Redesigning a nanobody against Imperialibacter arsenate reductase

The starting design was a nanobody that lay with its framework sheet against a helix of the target, arsenate reductase from Imperialibacter, while its CDR3 reached toward the neighboring loops. Every structure and every effect described here came from computer prediction rather than measurement.

Target sequence: MIEGGSSEMIFVYNSKRDLDKQALAYISVFSDKIVKLDVQSSVLERSFLVDLSSRLGVGYQDLVDHECEQLKSQEYYLHLSTPKQYIDLIVKHPDYLKTPVLIYGDKAHFISKETDLLQLSFL

Starting nanobody: QLQLVESGGGLVQAGGSLRLSCTASGSTSDMGWFRQGPGKEREFVAYINWDGTDIYYADSVKGRFTISRDNAKNTLYLQMNSLKSEDTAVYYCAARSATVPNSRGVWGKGTRVTVSS

Numbering is sequential along each chain and follows no antibody scheme. The binder's Phe34, Phe44, Tyr47, Tyr56, Ala94 and Trp107 covered the target helix, whose exposed face ran from polar Asp18, Lys21 and Gln22 to the more hydrophobic Ala25, Tyr26, Val29 and Phe30. Binder Arg96 sat over the end of that helix, and binder Arg104 reached the backbone of the target's C-terminal tail.

The first design carried Y47F, removing the hydroxyl from a tyrosine that rested on the target's Ala25, Ser28 and Val29. It was computed to be unfavorable. The variant could not be placed reliably on the target, so no contacts were available to explain the loss, and the start remained the working design.

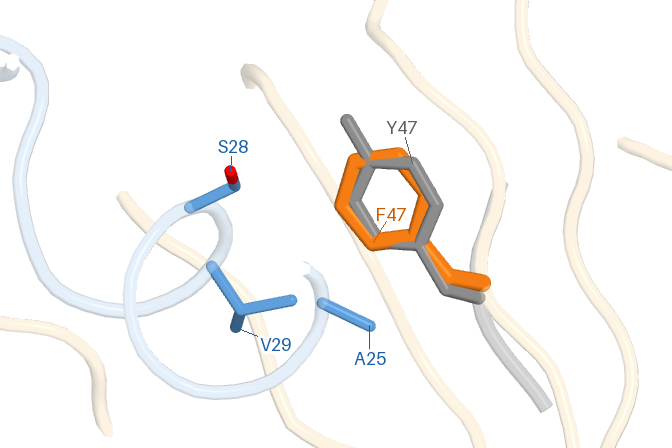
Y47F beside target Ala25, Ser28 and Val29, with the old side chain in gray, the new one in orange and the target's residues in blue. These views use one predicted model apiece and draw its polar contacts as dashes; the description keeps to bonds found in a majority of the models.

Next came G32L+Y47D+Y56F. Binder Gly32 had grazed target Val29, Tyr47 had lain on the helix, and Tyr56 had hydrogen-bonded to target Asp18 while leaning on Lys21 and Gln22. This design was expected to be a weaker binder and was set aside, its position uncertain. Putting a carboxylate against hydrophobic surface was a plausible cost, but the three effects could not be separated.

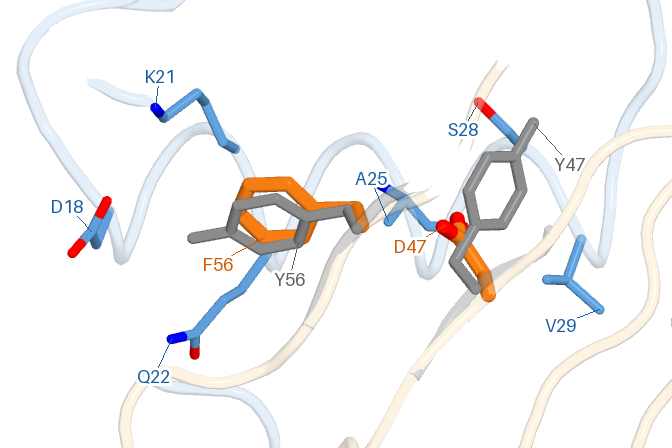
Y56F and Y47D, laid onto the earlier pose, with target Asp18, Lys21, Gln22, Ala25, Ser28 and Val29.

G105D placed an aspartate in CDR3, where glycine had brushed the target's Val29 and Phe30. The substitution was computed to be unfavorable, and glycine stayed. No dependable arrangement emerged, though a charged group would probably have been poorly accommodated beside those nonpolar residues.

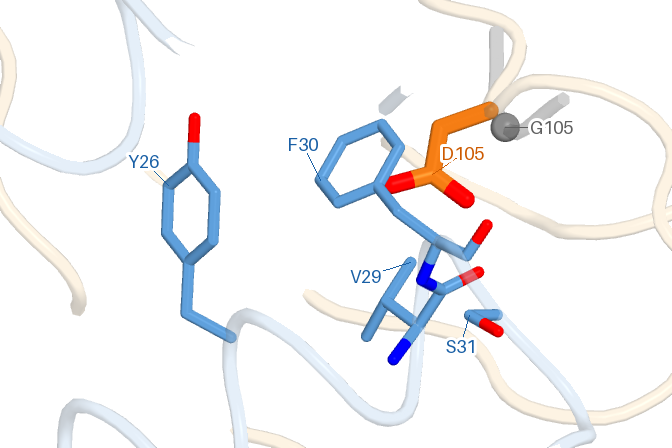
G105D, laid onto the earlier pose, near target Tyr26, Val29, Phe30 and Ser31.

D30N exchanged an acid for its amide in CDR1, where the aspartate had made only glancing contact with target Ser28 and Val29. This design was expected to be a stronger binder and became the working design. Asn30 formed a hydrogen bond to the backbone of Ser28 and settled against Val29. Nearby, binder Phe34 gained contact with Val29 and binder Tyr56 with target Ala25, while Arg96 traded its bonds to the backbone of Ser28 and Val29 for one to target Phe30. The end of a helix exposes carbonyl oxygens, and asparagine can donate a hydrogen bond to them where a charged aspartate cannot, which probably explained the gain.

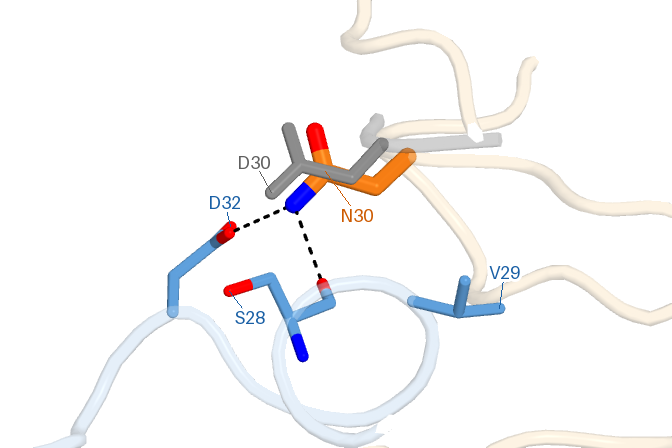
D30N with target Ser28, Val29 and Asp32.

On that background came S29D+R96G+R104K. Binder Ser29 had skimmed target Asp32. Arg96 had covered target Val29, Phe30 and Ser31, bonding to the backbone of Phe30 and forming a salt bridge with Asp32, while Arg104 by then had no consistent partner. The combination was computed to be favorable, and all three substitutions entered the working design. Gly96 made a main-chain hydrogen bond with the backbone of Val29, Lys104 just reached target Leu123, and Asp29 sat close to the like charge of Asp32. A closer backbone fit may have outweighed that repulsion, but this design alone could not assign the credit.

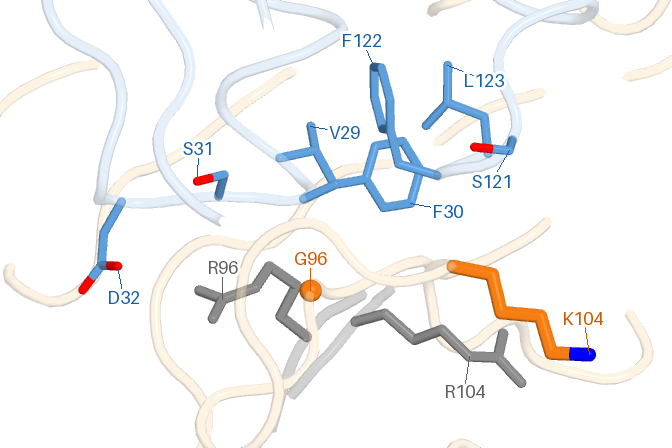
R96G and R104K with target Val29 through Asp32 and Ser121 through Leu123.

Y47F was then tried in the new setting, where the tyrosine lay against target Ser28 and Val29. The result was expected to be a weaker binder, so Tyr47 was retained. Phenylalanine kept both contacts, and binder Trp107 gained one with target Tyr26, but binder Phe34 and Tyr56 parted from target Phe30 and Gln22, respectively. The hydroxyl may have influenced how the whole sheet was seated.

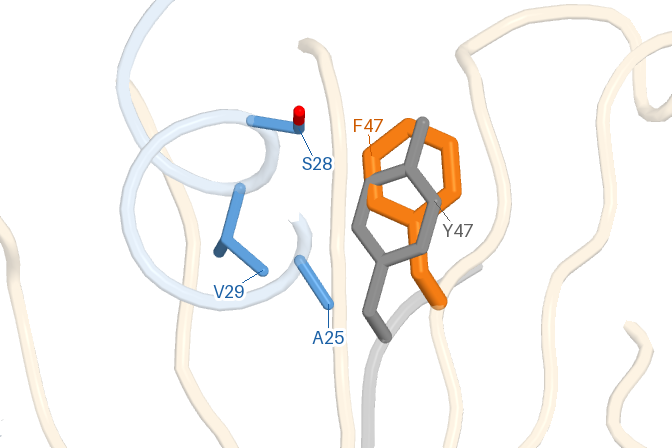
Y47F against target Ala25, Ser28 and Val29.

The following design combined M31V+A94V+K104M. Binder Met31 had lightly touched target Val29, Ala94 had pressed on target Phe30, and Lys104 had been at the edge of target Leu123. It was computed to be strongly unfavorable and was dropped. With no trustworthy placement, the cause stayed open, although a branched valine at 94 could have crowded Phe30, and shortening Met31 could have disturbed the support for CDR1.

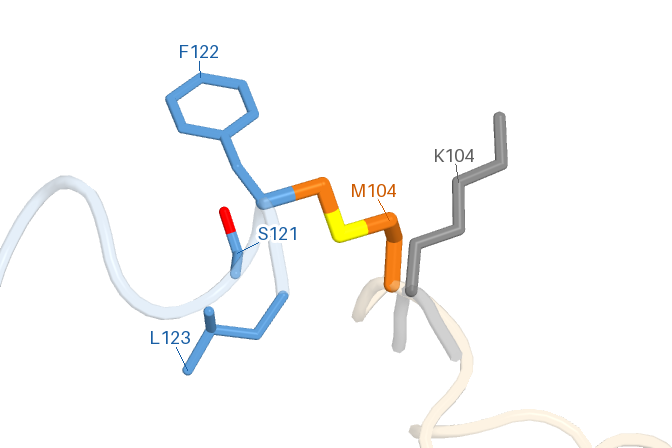
K104M near target Ser121, Phe122 and Leu123.

G105I introduced a branched hydrophobic side chain where glycine had faintly contacted target Phe30. A much weaker binder was expected, and the working design was unchanged. The complex had no well-defined geometry. Since both aspartate and isoleucine had fared poorly here, the likelier problem was a lack of room, or a backbone shape that needed glycine, rather than charge alone.

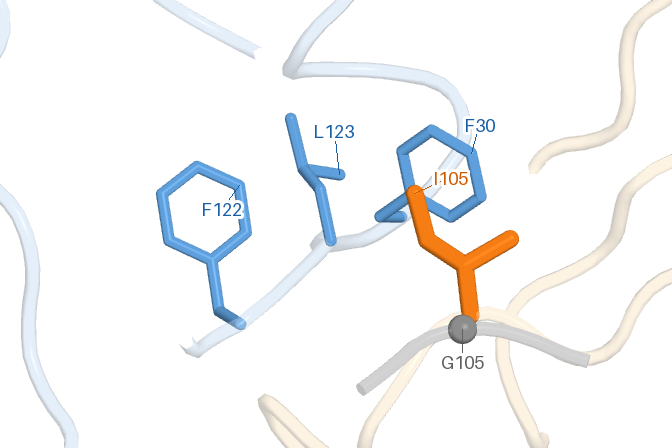
G105I, laid onto the earlier pose, with target Phe30, Phe122 and Leu123.

K104M was next made alone, replacing the lysine that grazed target Leu123. It was computed to be unfavorable and was not kept. Methionine lay against target Phe30 and binder Trp107 picked up target Tyr26, but binder Phe34 lost Phe30 and binder Tyr56 lost target Gln22. The new hydrophobic contact may have come at the expense of existing ones. The loss was smaller than with M31V+A94V+K104M, suggesting that at least one of the valines had added a cost.

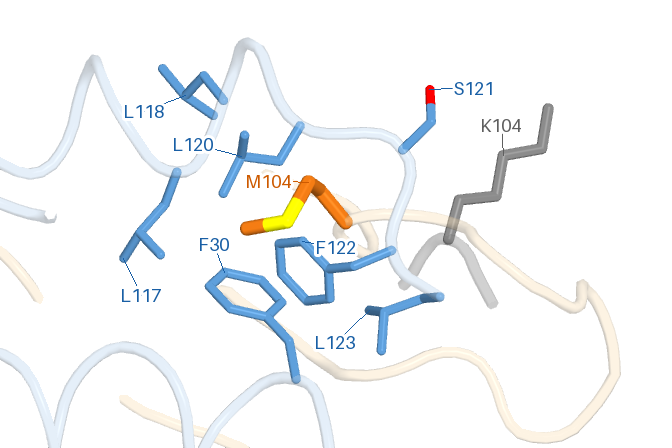
K104M with target Phe30, Leu117, Leu118 and Leu120 through Leu123.

D29N neutralized the binder aspartate that sat close to target Asp32. This substitution was computed to be strongly favorable, and it joined the working design. Asn29 rested against Asp32 and hydrogen-bonded to it. With almost no change in size, a repulsive pair had become a donor and an acceptor, which was the most likely source of the large gain.

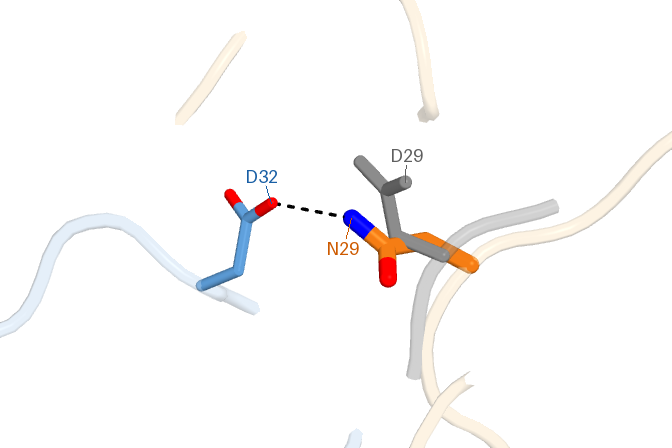
D29N beside target Asp32.

Then came Y56L+G96A+N102V. Binder Tyr56 had spanned target Lys21, Gln22 and Ala25, Gly96 had held its backbone bond to target Val29, and Asn102 had hydrogen-bonded to target Ser31. The design was expected to be a far weaker binder and was discarded. Leu56 hardly reached Ala25, while Ala96 met target Phe30 and Val102 met Phe30 and Ser31, both without the former hydrogen bonds. Binder Phe44 also lost Gln22 and its backbone bond to target Glu114, and binder Tyr47 lost Ala25. The interface appeared to have loosened broadly, though no single substitution could be blamed.

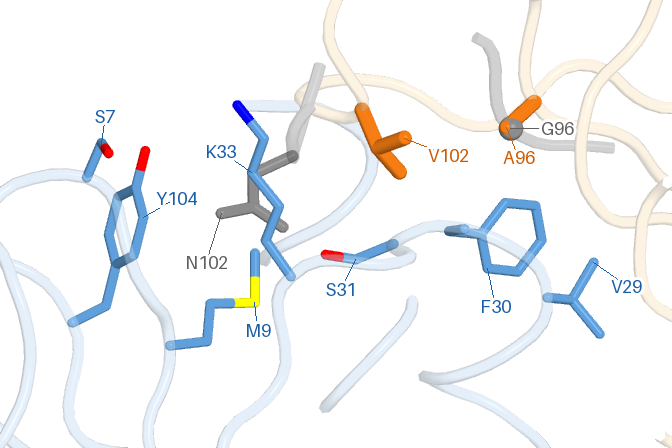
N102V and G96A among target Ser7, Met9, Val29, Phe30, Ser31, Lys33 and Tyr104.

G32W+S103V+G105L enlarged three small binder residues. Each had made only light contact with the target: Gly32 with Val29, Ser103 with Phe122, and Gly105 with Phe30 and Leu123. Together they were computed to be highly unfavorable, and none was carried forward. The binder found no convincing position. Losing Gly105 might have been enough, given its earlier behavior, but the bulky tryptophan could also have interfered.

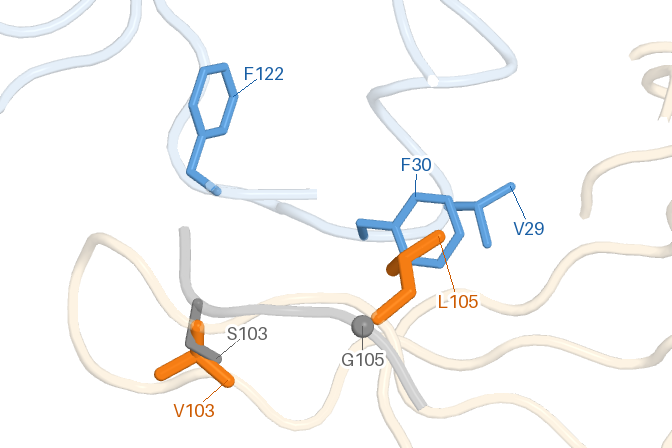
G105L and S103V, laid onto the earlier pose, with target Val29, Phe30 and Phe122.

Y47F returned with Asn29 in place and the tyrosine touching target Ala25, Ser28 and Val29. Once again it was computed to be unfavorable, and tyrosine stayed. Phe47 held Ser28 and Val29 but no longer reached Ala25. Across three backgrounds the predictions had preferred the hydroxyl, perhaps for its added reach, since it showed no hydrogen bond to the target.

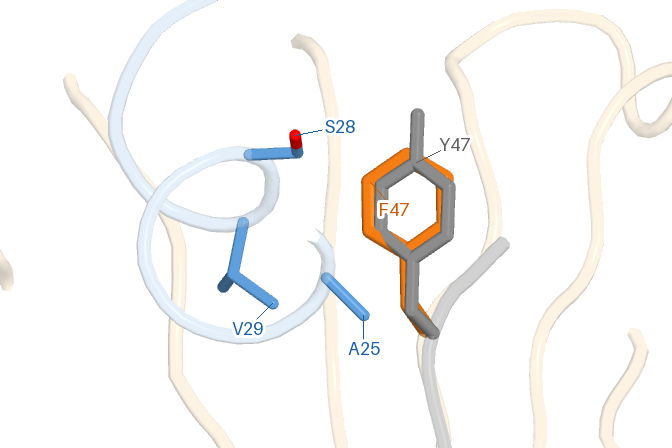
Y47F on the target helix at Ala25, Ser28 and Val29.

G96R restored the original arginine in place of the glycine whose backbone bonded to target Val29. This was expected to be a much weaker binder, so Gly96 remained. Arginine lay on target Phe30, bonded to its backbone and formed a salt bridge with target Asp32, but the bond to Val29 disappeared, as did the one from binder Asn102 to target Ser31. This reversal isolated the value of glycine in the working design. Close approach of the main chain apparently mattered more than an attractive charge pair.

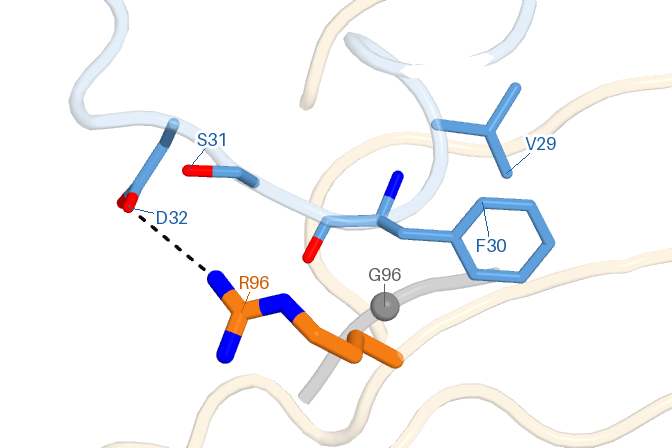
G96R with target Val29, Phe30, Ser31 and Asp32.

P101V replaced a CDR3 proline that leaned on target Lys33. The effect was computed to be about neutral, and proline was kept. Valine contacted target Ser7 instead, and binder Asn102 lost its bond to target Ser31, suggesting that this part of the loop could change partners at little cost.

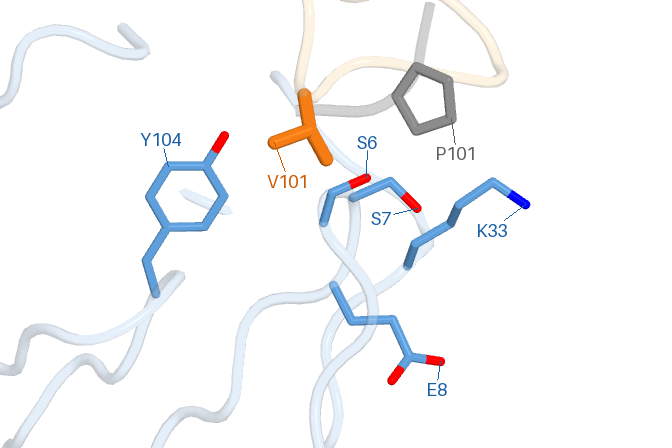
P101V near target Ser6, Ser7, Glu8, Lys33 and Tyr104.

N102L put leucine in place of the asparagine that hydrogen-bonded to target Ser31. It was expected to bind about equally well and was not adopted. Leucine nestled against target Met9, Ile27 and Phe30, so hydrophobic burial may have roughly repaid the lost polar contact.

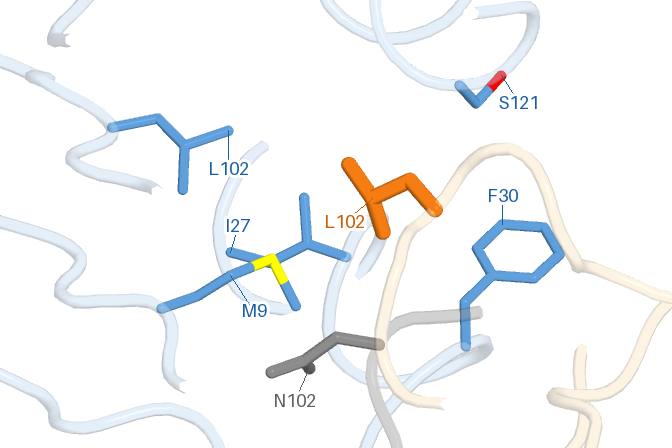
N102L, with the old binder laid onto the new pose, among target Met9, Ile27, Phe30, Leu102 and Ser121.

N102F exchanged that same partner of target Ser31 for an aromatic ring. It too was computed to make little difference, and Asn102 stayed. Phenylalanine merely brushed target Phe122. Because so little replaced the hydrogen bond, the simpler reading of both variants was that binder position 102 contributed little either way.

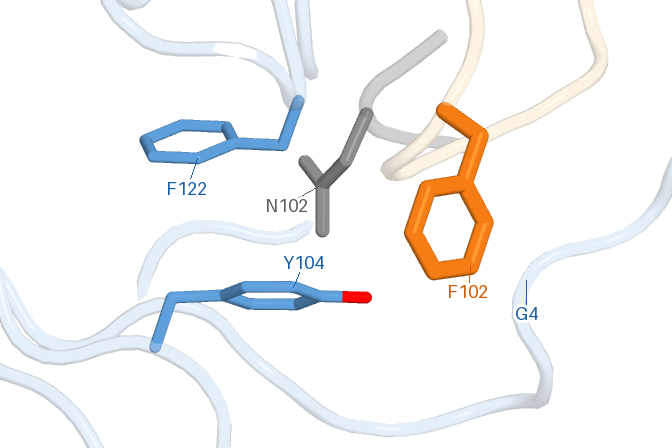
N102F, with the old binder laid onto the new pose, near target Gly4, Tyr104 and Phe122.

G105V added a valine where glycine had skirted target Phe30 and Leu123. It was computed to be strongly unfavorable and was rejected. The variant's position could not be established, as with every other replacement here, in keeping with a site that needed glycine's small size or backbone freedom.

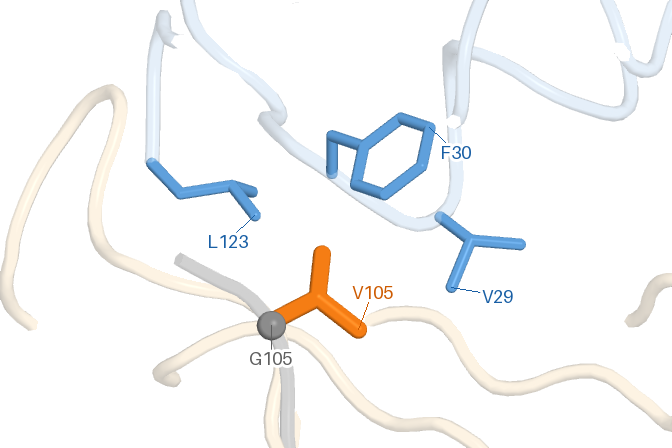
G105V with target Val29, Phe30 and Leu123.

The best design overall was therefore the one obtained with D29N, differing from the start by S29N+D30N+R96G+R104K. It was expected to be a much stronger binder than the starting nanobody, although its interface was predicted with only moderate confidence.

Final nanobody: QLQLVESGGGLVQAGGSLRLSCTASGSTNNMGWFRQGPGKEREFVAYINWDGTDIYYADSVKGRFTISRDNAKNTLYLQMNSLKSEDTAVYYCAAGSATVPNSKGVWGKGTRVTVSS

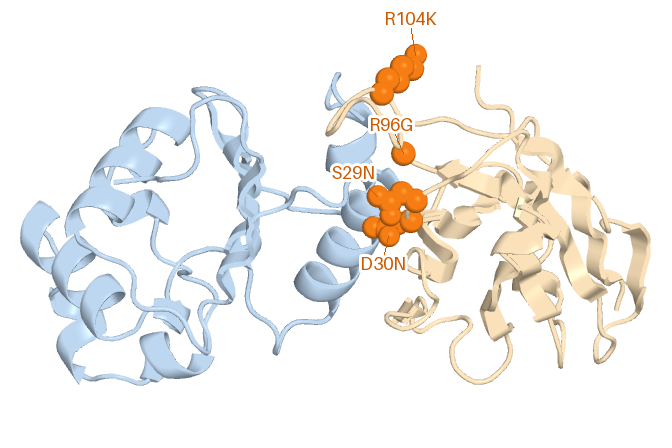
The whole final complex, with the target in pale blue, the binder in pale orange and the side chains that differ from the start as orange spheres.

Against this target, the predictions favored an aromatic surface along the helix and a close, uncharged fit around its end. Binder Phe34, Phe44, Tyr47, Tyr56 and Trp107, with the small Ala94, covered the helix, though only Tyr47 was tested alone, and there tyrosine was preferred to phenylalanine. At binder positions 29 and 30 they favored asparagine, a neutral hydrogen-bond donor for target Asp32 and the backbone of target Ser28. They favored glycine at 96, where the main chain met target Val29, and at 105, beside target Phe30. Lysine did better than methionine at binder position 104, while 101 and 102 tolerated the hydrophobic replacements tried singly. The things to avoid were acids facing the helix end or Asp32, arginine at 96 despite its salt bridge, and added bulk at 105.